# Nanobody mutations at the surface of a CBS domain-containing protein

Target, a CBS domain-containing protein from Bacteroidota: MNFTPKRVLENPHDVKPYPSVEQYMTKQLIVFTPEQNIEEAMEVLVEKKISGAPVVNEDGDLVGMLSEKDCLHVILESRYLNYPASQGKVRDYMTKAVSSISSDKDVVEVAMLFENSSFRRYPITKNGKLIGQVSRRDILRAAVDLSSTTW

Starting nanobody: QVQLQQSGGGLVQAGGSLRLSCAASGRTSDIYAVGWFRQAPGKEREFVGGIYWDDGSTTYADSVRGRFTISRDDAKATVYLQMNSLKPEDTAVYYCATTPFWSRNLGGVPYGIWGQGTQVTVSS

Predicted structure:
């Protein structure tokens, strides 16, 4: 019998445009600043029950991430190495090599990034400026919205 | 999306009081905090204080602590800066601004939407 028409096969990429990640991202964020005291930042992680947050400067640049893992280094340095009580800053302990997503990505592109990583959240940037954050749950919400008609 | 309209300000003698208003309109759901800043001629802009949108808690720069009070009227989406015991060194243009970011260091986060500014002049 006859094959599937070539026009059908040639249109697997002719899907409707997907929403921008900006439509689904969280814009209200807990953040740290580079000059912030590191012990104060540790208290925030505990009080807010979060495992980390982006670090942003006054100009809005995403300059790092501070995580629970980073804060364990603070504890180890102060207690294990007998280091005097420090006025350490967030910038001294933060991870500077931040994995972020550009705001021009659509929700499918972001879903692929989540599938290939263990990250639960990504900061979203526009021209290096922090504008939001996206989670796997945000992408799931987008997927549900897209499937409201068909799969 | 958010627009800020400032009002209040003017000339007052030292020891006097003024109240500044900052009315927000548009998409206020993106606000996490409102900050007040001031800039005197020839000086850099400085943080005065701020109010967290979610719980109404406030923070102040040391130079104004005890003299200035920030409050909010949720129904009007308006933030107030009550300035008491004014000194000549409080003379500046005062700005309100919004940020979508929560930080314990509100003076150090980026602010995206700014009011137009209000002149405050304190005469000796």
């Amino acid at each position: 019998m006859n094959f599937t028409p070539k026009r059908v096969l040639e249109n697997p990429h002719d899907v409707k445009p997907y929403p921008s990640v900006e439509q689904y991202m969280t814009k209200q964020l807990i953040v740290f600043t580079p000059e912030q005291n590191i012990e104060e930042a540790m208290e925030v992680l505990v009080e807010k029950k979060i495992s980390g947050a982006p670090v942003v400067n006054e100009d809005g640049d995403l300059v790092g991430m501070l995580s629970e893992k980073d804060c364990l280094h603070v504890i180890l340095e102060s207690r294990y190495l007998n280091y005097p009580a420090s006025q350490g800053k967030v910038r001294d302990y933060m991870t500077k090599a931040v994995s972020s997503i550009s705001s021009d990505k659509d929700v499918v592109e972001v879903a692929m990034l989540f599938e290939n990583s263990s990250f639960r959240r990504y900061p979203i940037t526009k021209n290096g400026k922090l504008i939001g954050q996206v989670s796997r749950r945000d992408i799931l919400r987008a997927a549900v919205d897209l499937s409201s008609t068909t799969w | 999306q958010v627009q800020l309209q400032q009002s209040g300000g003017g000339l007052v003698q030292a020891g006097g009081s003024l109240r500044l208003s900052c009315a927000a309109s548009g998409r206020t759901s993106d606000i996490y905090a409102v900050g007040w800043f001031r800039q005197a001629p020839g000086k850099e802009r400085e943080f005065v204080g701020g109010i967290y949108w979610d719980d109404g808690s406030t923070t102040y720069a040391d130079s104004v602590r005890g003299r200035f009070t920030i409050s909010r009227d949720d129904a009007k989406a308006t933030v107030y800066l009550q300035m008491n015991s004014l000194k000549p060194e409080d003379t500046a243009v005062y700005y309100c601004a919004t940020t979508p970011f929560w930080s314990r260091n509100l003076g150090g986060v980026p602010y995206g939407i700014w009011g137009q500014g209000t002149q405050v002049t304190v005469s000796s």

The site centers on a target loop running from Lys27 to Thr33. Around it lie a helix bearing Glu40, Glu43, Val44, Glu47 and Lys48, the strand residues Val56 and Leu130, and a loop carrying Glu58. The binder approaches through CDR1 and CDR3. Numbering is sequential along each chain, without an antibody scheme.

All structures and all verdicts on binding are computed, not measured. Each variant is made from the running best, initially the starting nanobody.

## Pro100→Ser, Trp102→Tyr and Gly108→Lys

In CDR3, Pro100 forms a backbone hydrogen bond with target Leu29. Trp102 pairs with the backbone of target Leu29 and Val31 and rests against Ile30, Val44 and Lys48, while Gly108 only skims the target. Incorporating these mutations is predicted to reduce affinity sharply.

Ser100 adds a hydrogen bond to the target Lys27 backbone, and Lys108 forms a salt bridge with target Glu58. Tyr102 no longer reaches target Val44, and binder Ser103 loses its packing on Val31. This mix of gains and losses does not explain so large a drop.

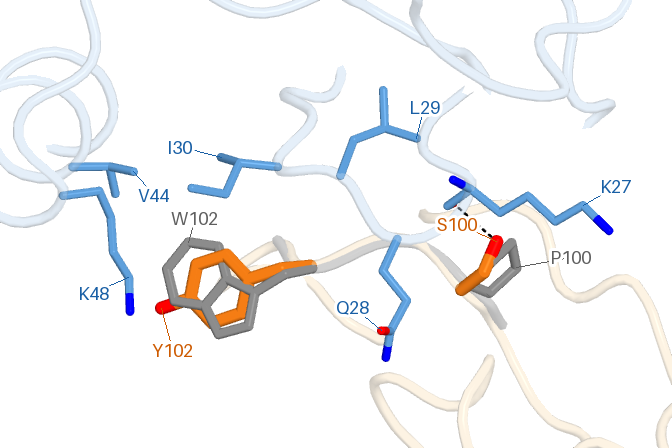
Trp102→Tyr and Pro100→Ser near target Lys27, Leu29, Ile30, Val44 and Lys48, with old side chains gray, new ones orange and target residues blue. Dashes in these pictures mark polar contacts in a single prediction; the text counts only contacts that most of the models share.

## Ser103→Asp and Gly107→Ser

In CDR3, Ser103 lies against target Val31, and Gly107 grazes target Glu58. The pair is flagged for a large predicted affinity loss.

No reliable complex emerges. Aspartate may be costly beside a hydrophobic valine, or the loop may need glycine's flexibility at 107.

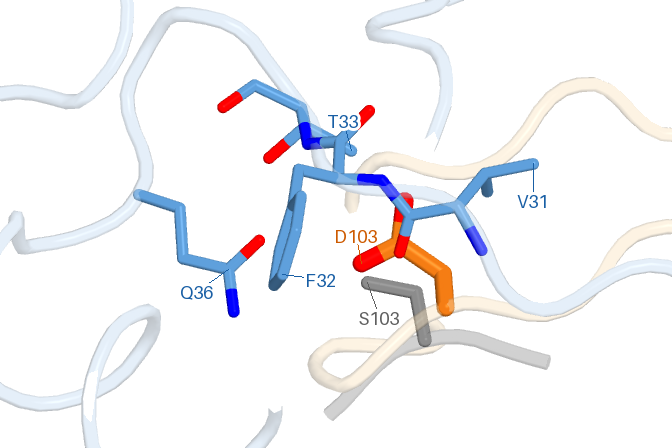
Ser103→Asp, overlaid on the earlier pose, near target Val31, Thr33 and Gln36.

## Phe101→Leu, Gly107→Asp and Gly108→Val

CDR3's Phe101 covers a hydrophobic patch formed by target Leu29, Val31 and Leu130. Both glycines make only glancing contact near target Glu58. Compared with the running best, this variant produces much looser predicted binding.

Its placement is uncertain. Leucine may cover the patch less fully, Asp107 may repel Glu58, and replacing both glycines could strain the loop.

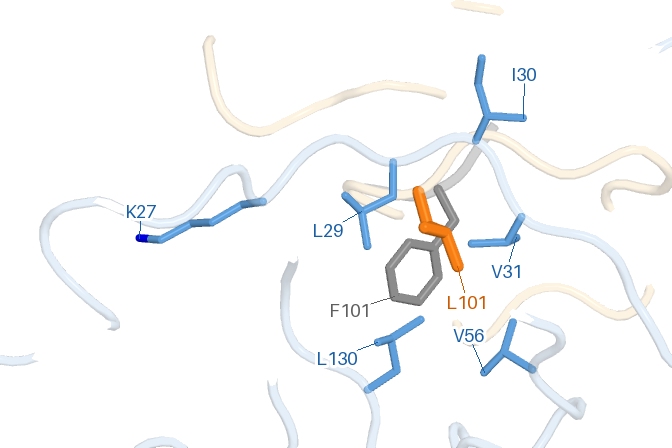
Phe101→Leu, overlaid on the earlier pose, near target Leu29, Val31 and Leu130.

## Phe101→Ile and Arg104→Asn

Phe101 occupies the hydrophobic patch, while Arg104, also in CDR3, lies along target Glu40 and forms salt bridges with Glu43 and Glu47. Relative to the running best, these mutations make the modelled interaction far weaker.

The binder cannot be placed with confidence. Short, neutral asparagine cannot complement the acidic helix as arginine does, and isoleucine lacks a flat ring, so either could contribute.

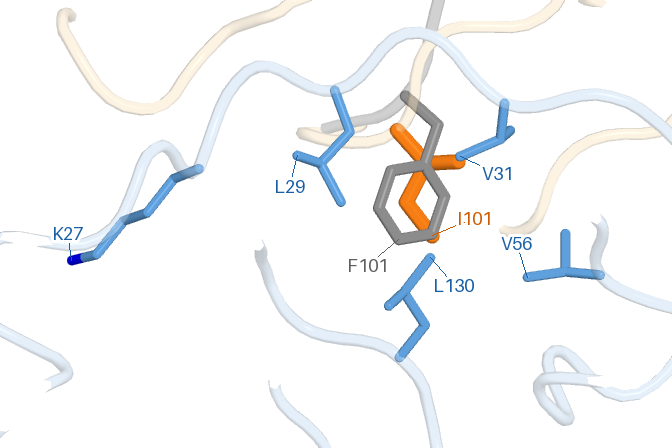
Phe101→Ile near target Leu29, Val31, Val56 and Leu130.

## Phe101→Leu and Trp102→Leu

These neighboring aromatics flank the target loop, Phe101 facing Leu29 and Val31, and Trp102 facing Ile30, Val44 and Lys48. Incorporating both leucines is expected to reduce affinity greatly.

No dependable pose results, suggesting that hydrophobicity alone cannot replace the size and shape of the rings.

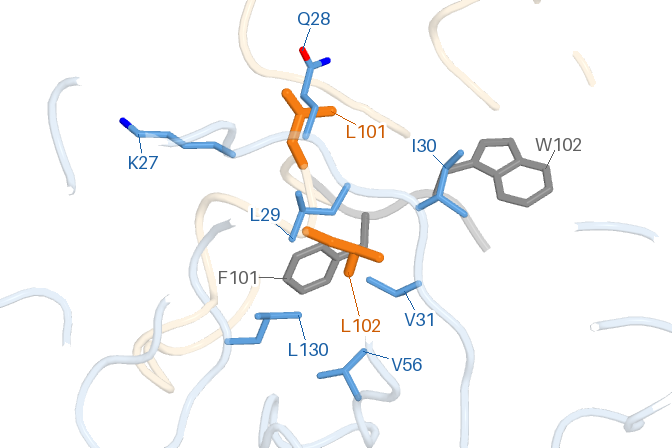
Trp102→Leu and Phe101→Leu, overlaid on the earlier pose, near target Leu29, Ile30, Val31 and Leu130.

## Arg27→Ser, Asp30→Phe and Ser103→Gly

In CDR1, Arg27 sits near the like charge of target Lys27, and Asp30 brushes target Lys27 and Gln28. Ser103 contacts target Val31. The combination is flagged for a steep loss of computed affinity.

The complex is poorly defined. Any relief of repulsion may be outweighed by losing the acid near Lys27 or the side chain at 103.

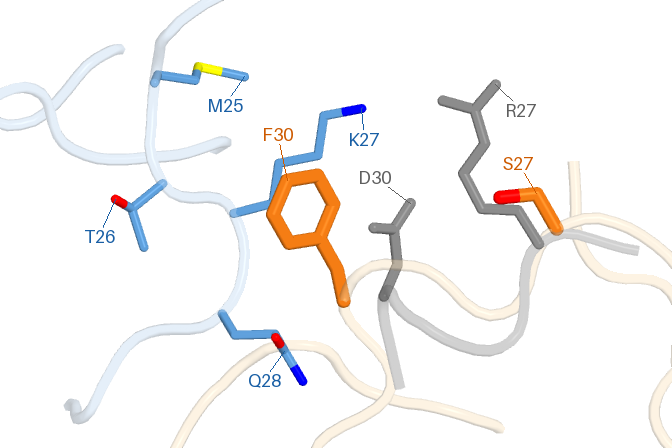
Asp30→Phe and Arg27→Ser, overlaid on the earlier pose, near target Thr26, Lys27 and Gln28.

## Phe101→Ser and Gly107→Tyr

Phe101 shields target Leu29, Val31 and Leu130, whereas Gly107 hardly meets the target. Compared with the running best, this pair produces far looser modelled binding.

No credible pose is found. Small, polar serine would leave the patch uncovered, and tyrosine may crowd the loop.

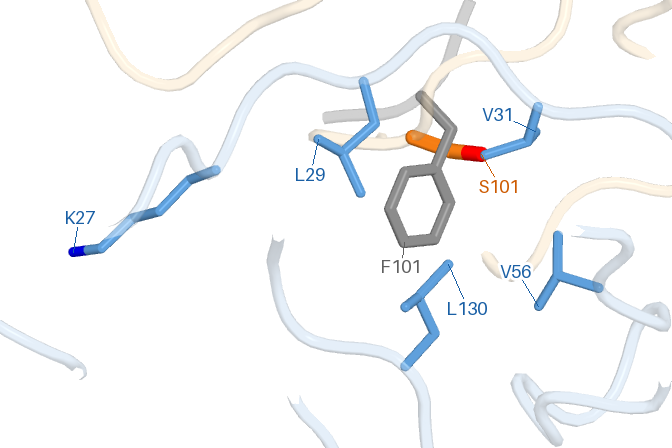
Phe101→Ser, overlaid on the earlier pose, near target Leu29, Val31 and Leu130.

## Pro100→Ser, Ser103→Asn and Gly108→Lys

Pro100 pairs with the target Leu29 backbone, Ser103 rests on target Val31, and Gly108 passes near target Glu58. Relative to the running best, these mutations make the predicted interaction stronger, and all are carried forward.

Ser100 and Lys108 again engage the target Lys27 backbone and Glu58, respectively. Asn103 hydrogen-bonds to the target Val31 backbone and to Gln36, although binder Asn105 loses its bond to target Thr33. The added polar contacts plausibly drive the gain, but no single mutation can be credited.

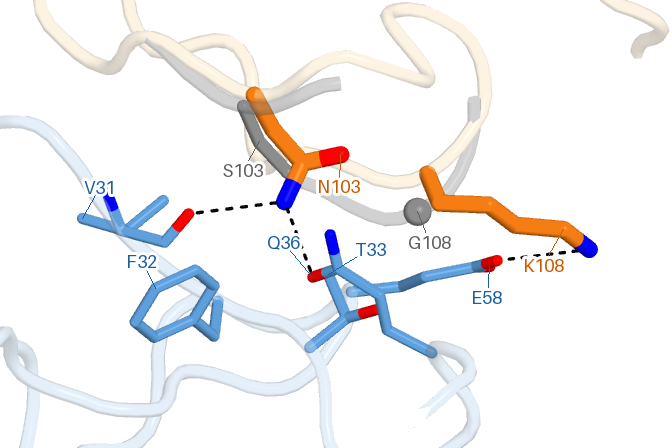
Ser103→Asn and Gly108→Lys near target Val31, Gln36 and Glu58.

## Trp102→Tyr and Val109→Ile

Trp102 spans target Ile30, Val44 and Lys48, and Val109 in CDR3 lightly touches target Val31. Incorporating this pair is predicted to boost affinity, and the variant becomes the running best.

Tyr102 keeps the backbone pairing and the packing on Ile30 and Lys48, while binder Arg104 takes over contact with Val44. Ile109 remains peripheral. These shifts do not clearly explain the gain. Tyr102 also appears in the first variant, so its value may depend on neighbors such as Asn103.

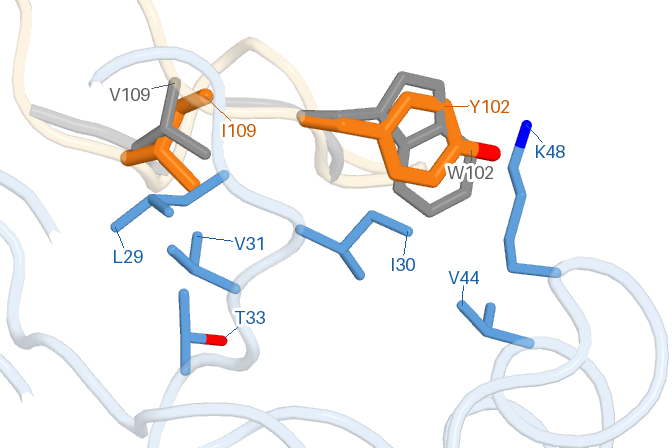
Trp102→Tyr and Val109→Ile near target Ile30, Val31, Thr33, Val44 and Lys48.

## Asn103→Ser and Lys108→Gly

Asn103 bonds to target Val31 and Gln36, and Lys108 pairs with target Glu58. This double reversion is flagged for a large predicted affinity loss.

Ser103 makes only faint contact, and Gly108 offers Glu58 a backbone hydrogen bond in place of the salt bridge. Binder Asn105 regains target Thr33, apparently without compensating. At least one of the removed side chains therefore seems important.

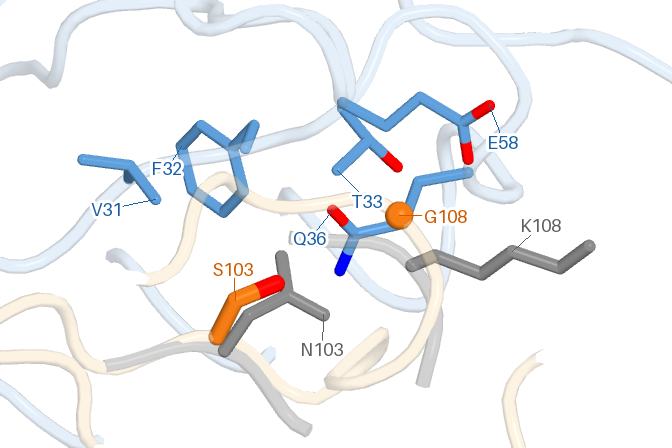
Asn103→Ser and Lys108→Gly near target Val31, Gln36 and Glu58.

## Tyr52→Phe

Tyr52 in CDR2 has no persistent contact with the target. Compared with the running best, Tyr52→Phe produces roughly equivalent predicted binding and is not retained.

Phe52 also stays clear of the target, which probably explains why the hydroxyl matters little.

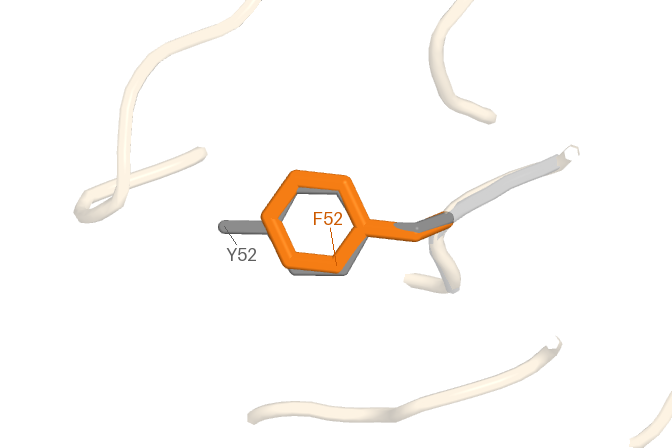
Tyr52→Phe, with no target residue close enough to be drawn.

## Asn103→Arg

The Asn103 amide is well placed for hydrogen bonding to the target Val31 backbone and Gln36. Relative to the running best, arginine makes the computed interaction much weaker.

The pose becomes unreliable. A long, charged side chain probably cannot reproduce asparagine's short-range bonding geometry.

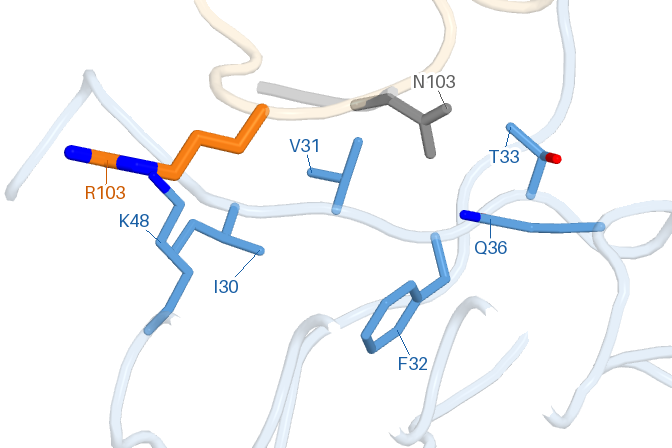
Asn103→Arg, overlaid on the earlier pose, near target Val31, Thr33 and Gln36.

## Ile31→Asn, Phe101→Tyr and Tyr102→Phe

CDR1's Ile31 bonds through its backbone to target Gln28. Phe101 here contacts target Leu29, Val31, Val56 and Leu130, and Tyr102 contacts Ile30 and Lys48. Incorporating these mutations is expected to reduce affinity.

Asn31 and Phe102 preserve their predecessors' contacts. Tyr101 gains a hydrogen bond to the target Leu130 backbone but loses Val56. Burying a hydroxyl in the hydrophobic patch may cost more than that bond returns, though the other mutations could contribute.

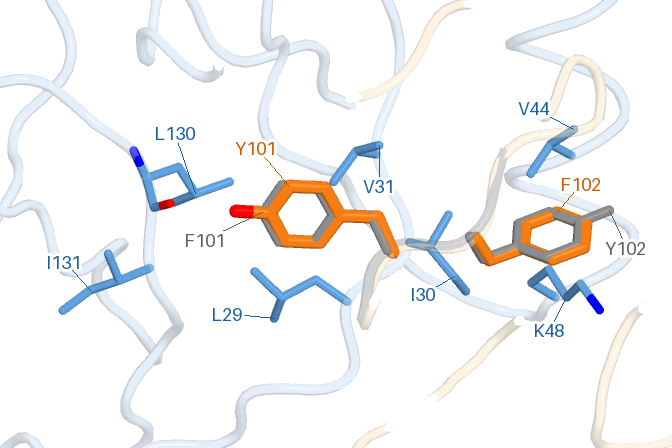
Phe101→Tyr and Tyr102→Phe near target Leu29, Ile30, Val31, Lys48 and Leu130.

## Tyr32→Thr

Tyr32 in CDR1 leans against target Gln28. The mutation is flagged for a predicted affinity gain and is carried forward.

Thr32 hydrogen-bonds to Gln28, and binder Ser100 now packs against that residue too. A small hydroxyl-bearing side chain seems to suit the glutamine better than a bulky ring.

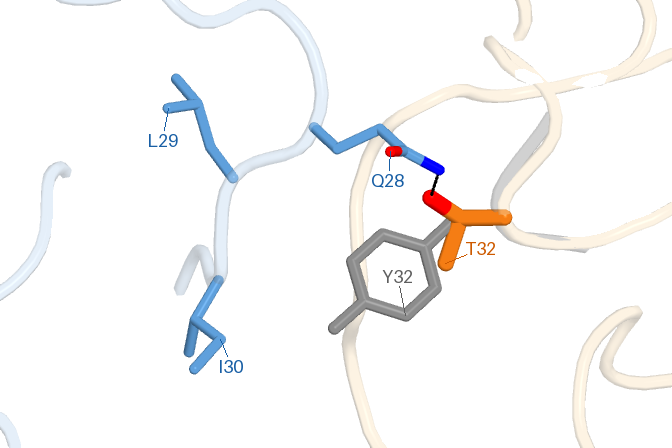
Tyr32→Thr near target Gln28, Leu29 and Ile30.

## Tyr102→Gly

Tyr102 pairs with the backbone of target Leu29 and Val31 and lays its ring against Ile30 and Lys48. Compared with the running best, glycine produces far looser predicted binding.

No well-defined complex remains. Glycine removes the packing surface, and its flexibility may also loosen the backbone pairing.

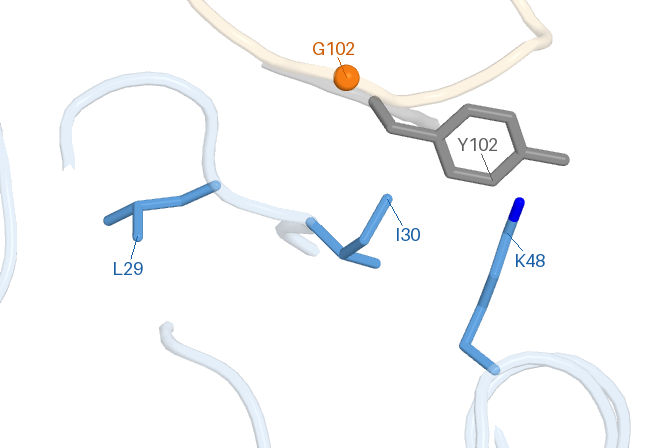
Tyr102→Gly, overlaid or compared with the old side chain, near target Leu29, Ile30 and Lys48.

## Phe101→Arg

Phe101 sits among target Leu29, Val31 and Leu130. Relative to the running best, arginine makes the modelled interaction much weaker.

The binder has no trustworthy placement, probably because a charged group is poorly accommodated among these nonpolar side chains.

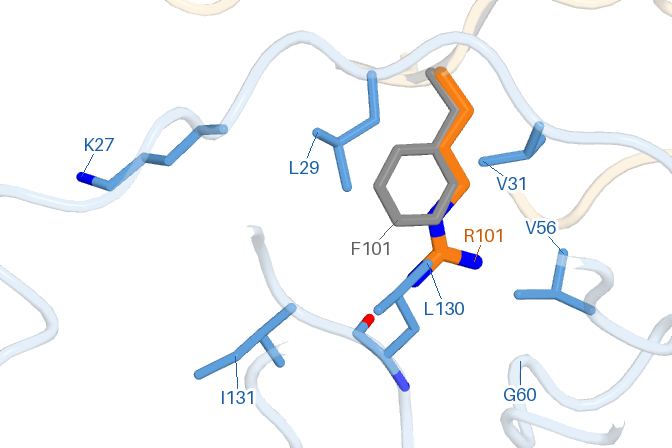
Phe101→Arg near target Leu29, Val31, Val56 and Leu130.

## Ser100→Val and Phe101→Tyr

Ser100 bonds to the backbone of target Lys27 and Leu29 and packs against Gln28, while Phe101 covers the hydrophobic patch. Incorporating the pair is predicted to reduce affinity sharply.

Val100 keeps only the Leu29 bond, and Tyr101 trades packing on Leu130 for a hydrogen bond to its backbone. Binder Asp30, Thr32 and Lys108 also lose their links to target Lys27, Gln28 and Glu58, respectively. Such scattered losses suggest that the binder shifts on the site.

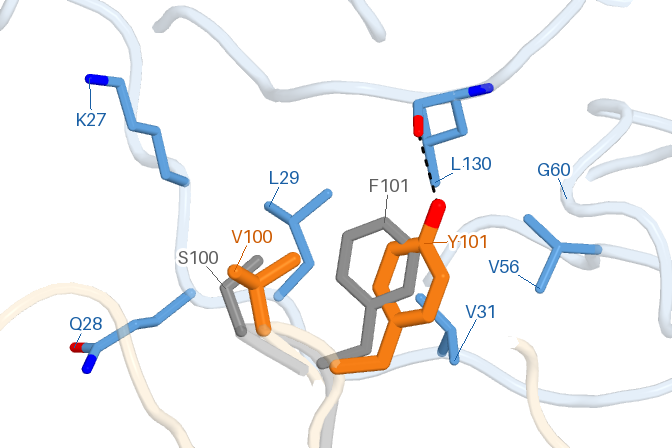
Phe101→Tyr and Ser100→Val near target Lys27, Gln28, Leu29, Val31 and Leu130.

## Asp30→Thr, Tyr102→Phe and Arg104→Asn

Asp30 now forms a salt bridge with target Lys27, Tyr102 rests on target Ile30 and Lys48, and Arg104 pairs with target Glu43 and Glu47. The combination is flagged for a large loss of expected affinity.

No convincing pose is obtained. Removing complementary charges from both CDRs is a likelier cause than the conservative change at 102.

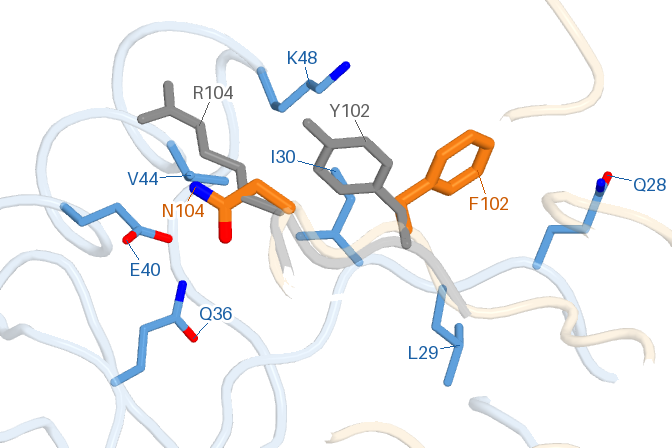
Arg104→Asn and Tyr102→Phe, overlaid on the earlier pose, near target Ile30, Glu40, Val44 and Lys48.

## The resulting design and what the target favors

The best design carries Tyr32→Thr, Pro100→Ser, Trp102→Tyr, Ser103→Asn, Gly108→Lys and Val109→Ile. It is predicted to bind far better than the starting nanobody, with a confidently modelled interface.

Final nanobody: QVQLQQSGGGLVQAGGSLRLSCAASGRTSDITAVGWFRQAPGKEREFVGGIYWDDGSTTYADSVRGRFTISRDDAKATVYLQMNSLKPEDTAVYYCATTSFYNRNLGKIPYGIWGQGTQVTVSS

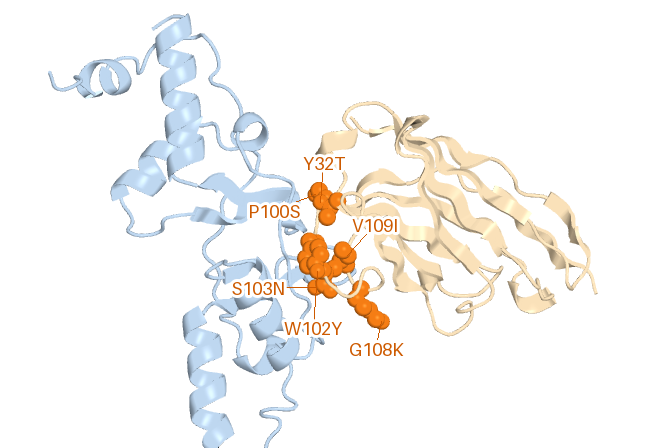
The final complex, with the target pale blue, the binder pale orange and side chains that differ from the start as orange spheres.

The predictions favor a CDR3 whose residues 100 to 103 run along the target loop and hydrogen-bond to its backbone. Within that stretch, they favor phenylalanine at 101 over target Leu29, Val31 and Leu130, and an aromatic ring at 102 against Ile30 and Lys48. Compact polar residues suit the flanks: Ser100 for the target Lys27 backbone, Asn103 for Val31 and Gln36, and CDR1's Thr32 for Gln28.

Complementary charges surround this core, with binder Arg104 facing target Glu43 and Glu47, Lys108 facing Glu58, and Asp30 facing Lys27. Their individual contributions remain uncertain, since none is changed alone.

The clearest changes to avoid are arginine at 101 or 103 and glycine at 102, each predicted to be highly damaging by itself. Every other variant that replaces Phe101, Arg104 or Gly107 also fares worse, always alongside further mutations, so the predictions favor leaving those residues in place.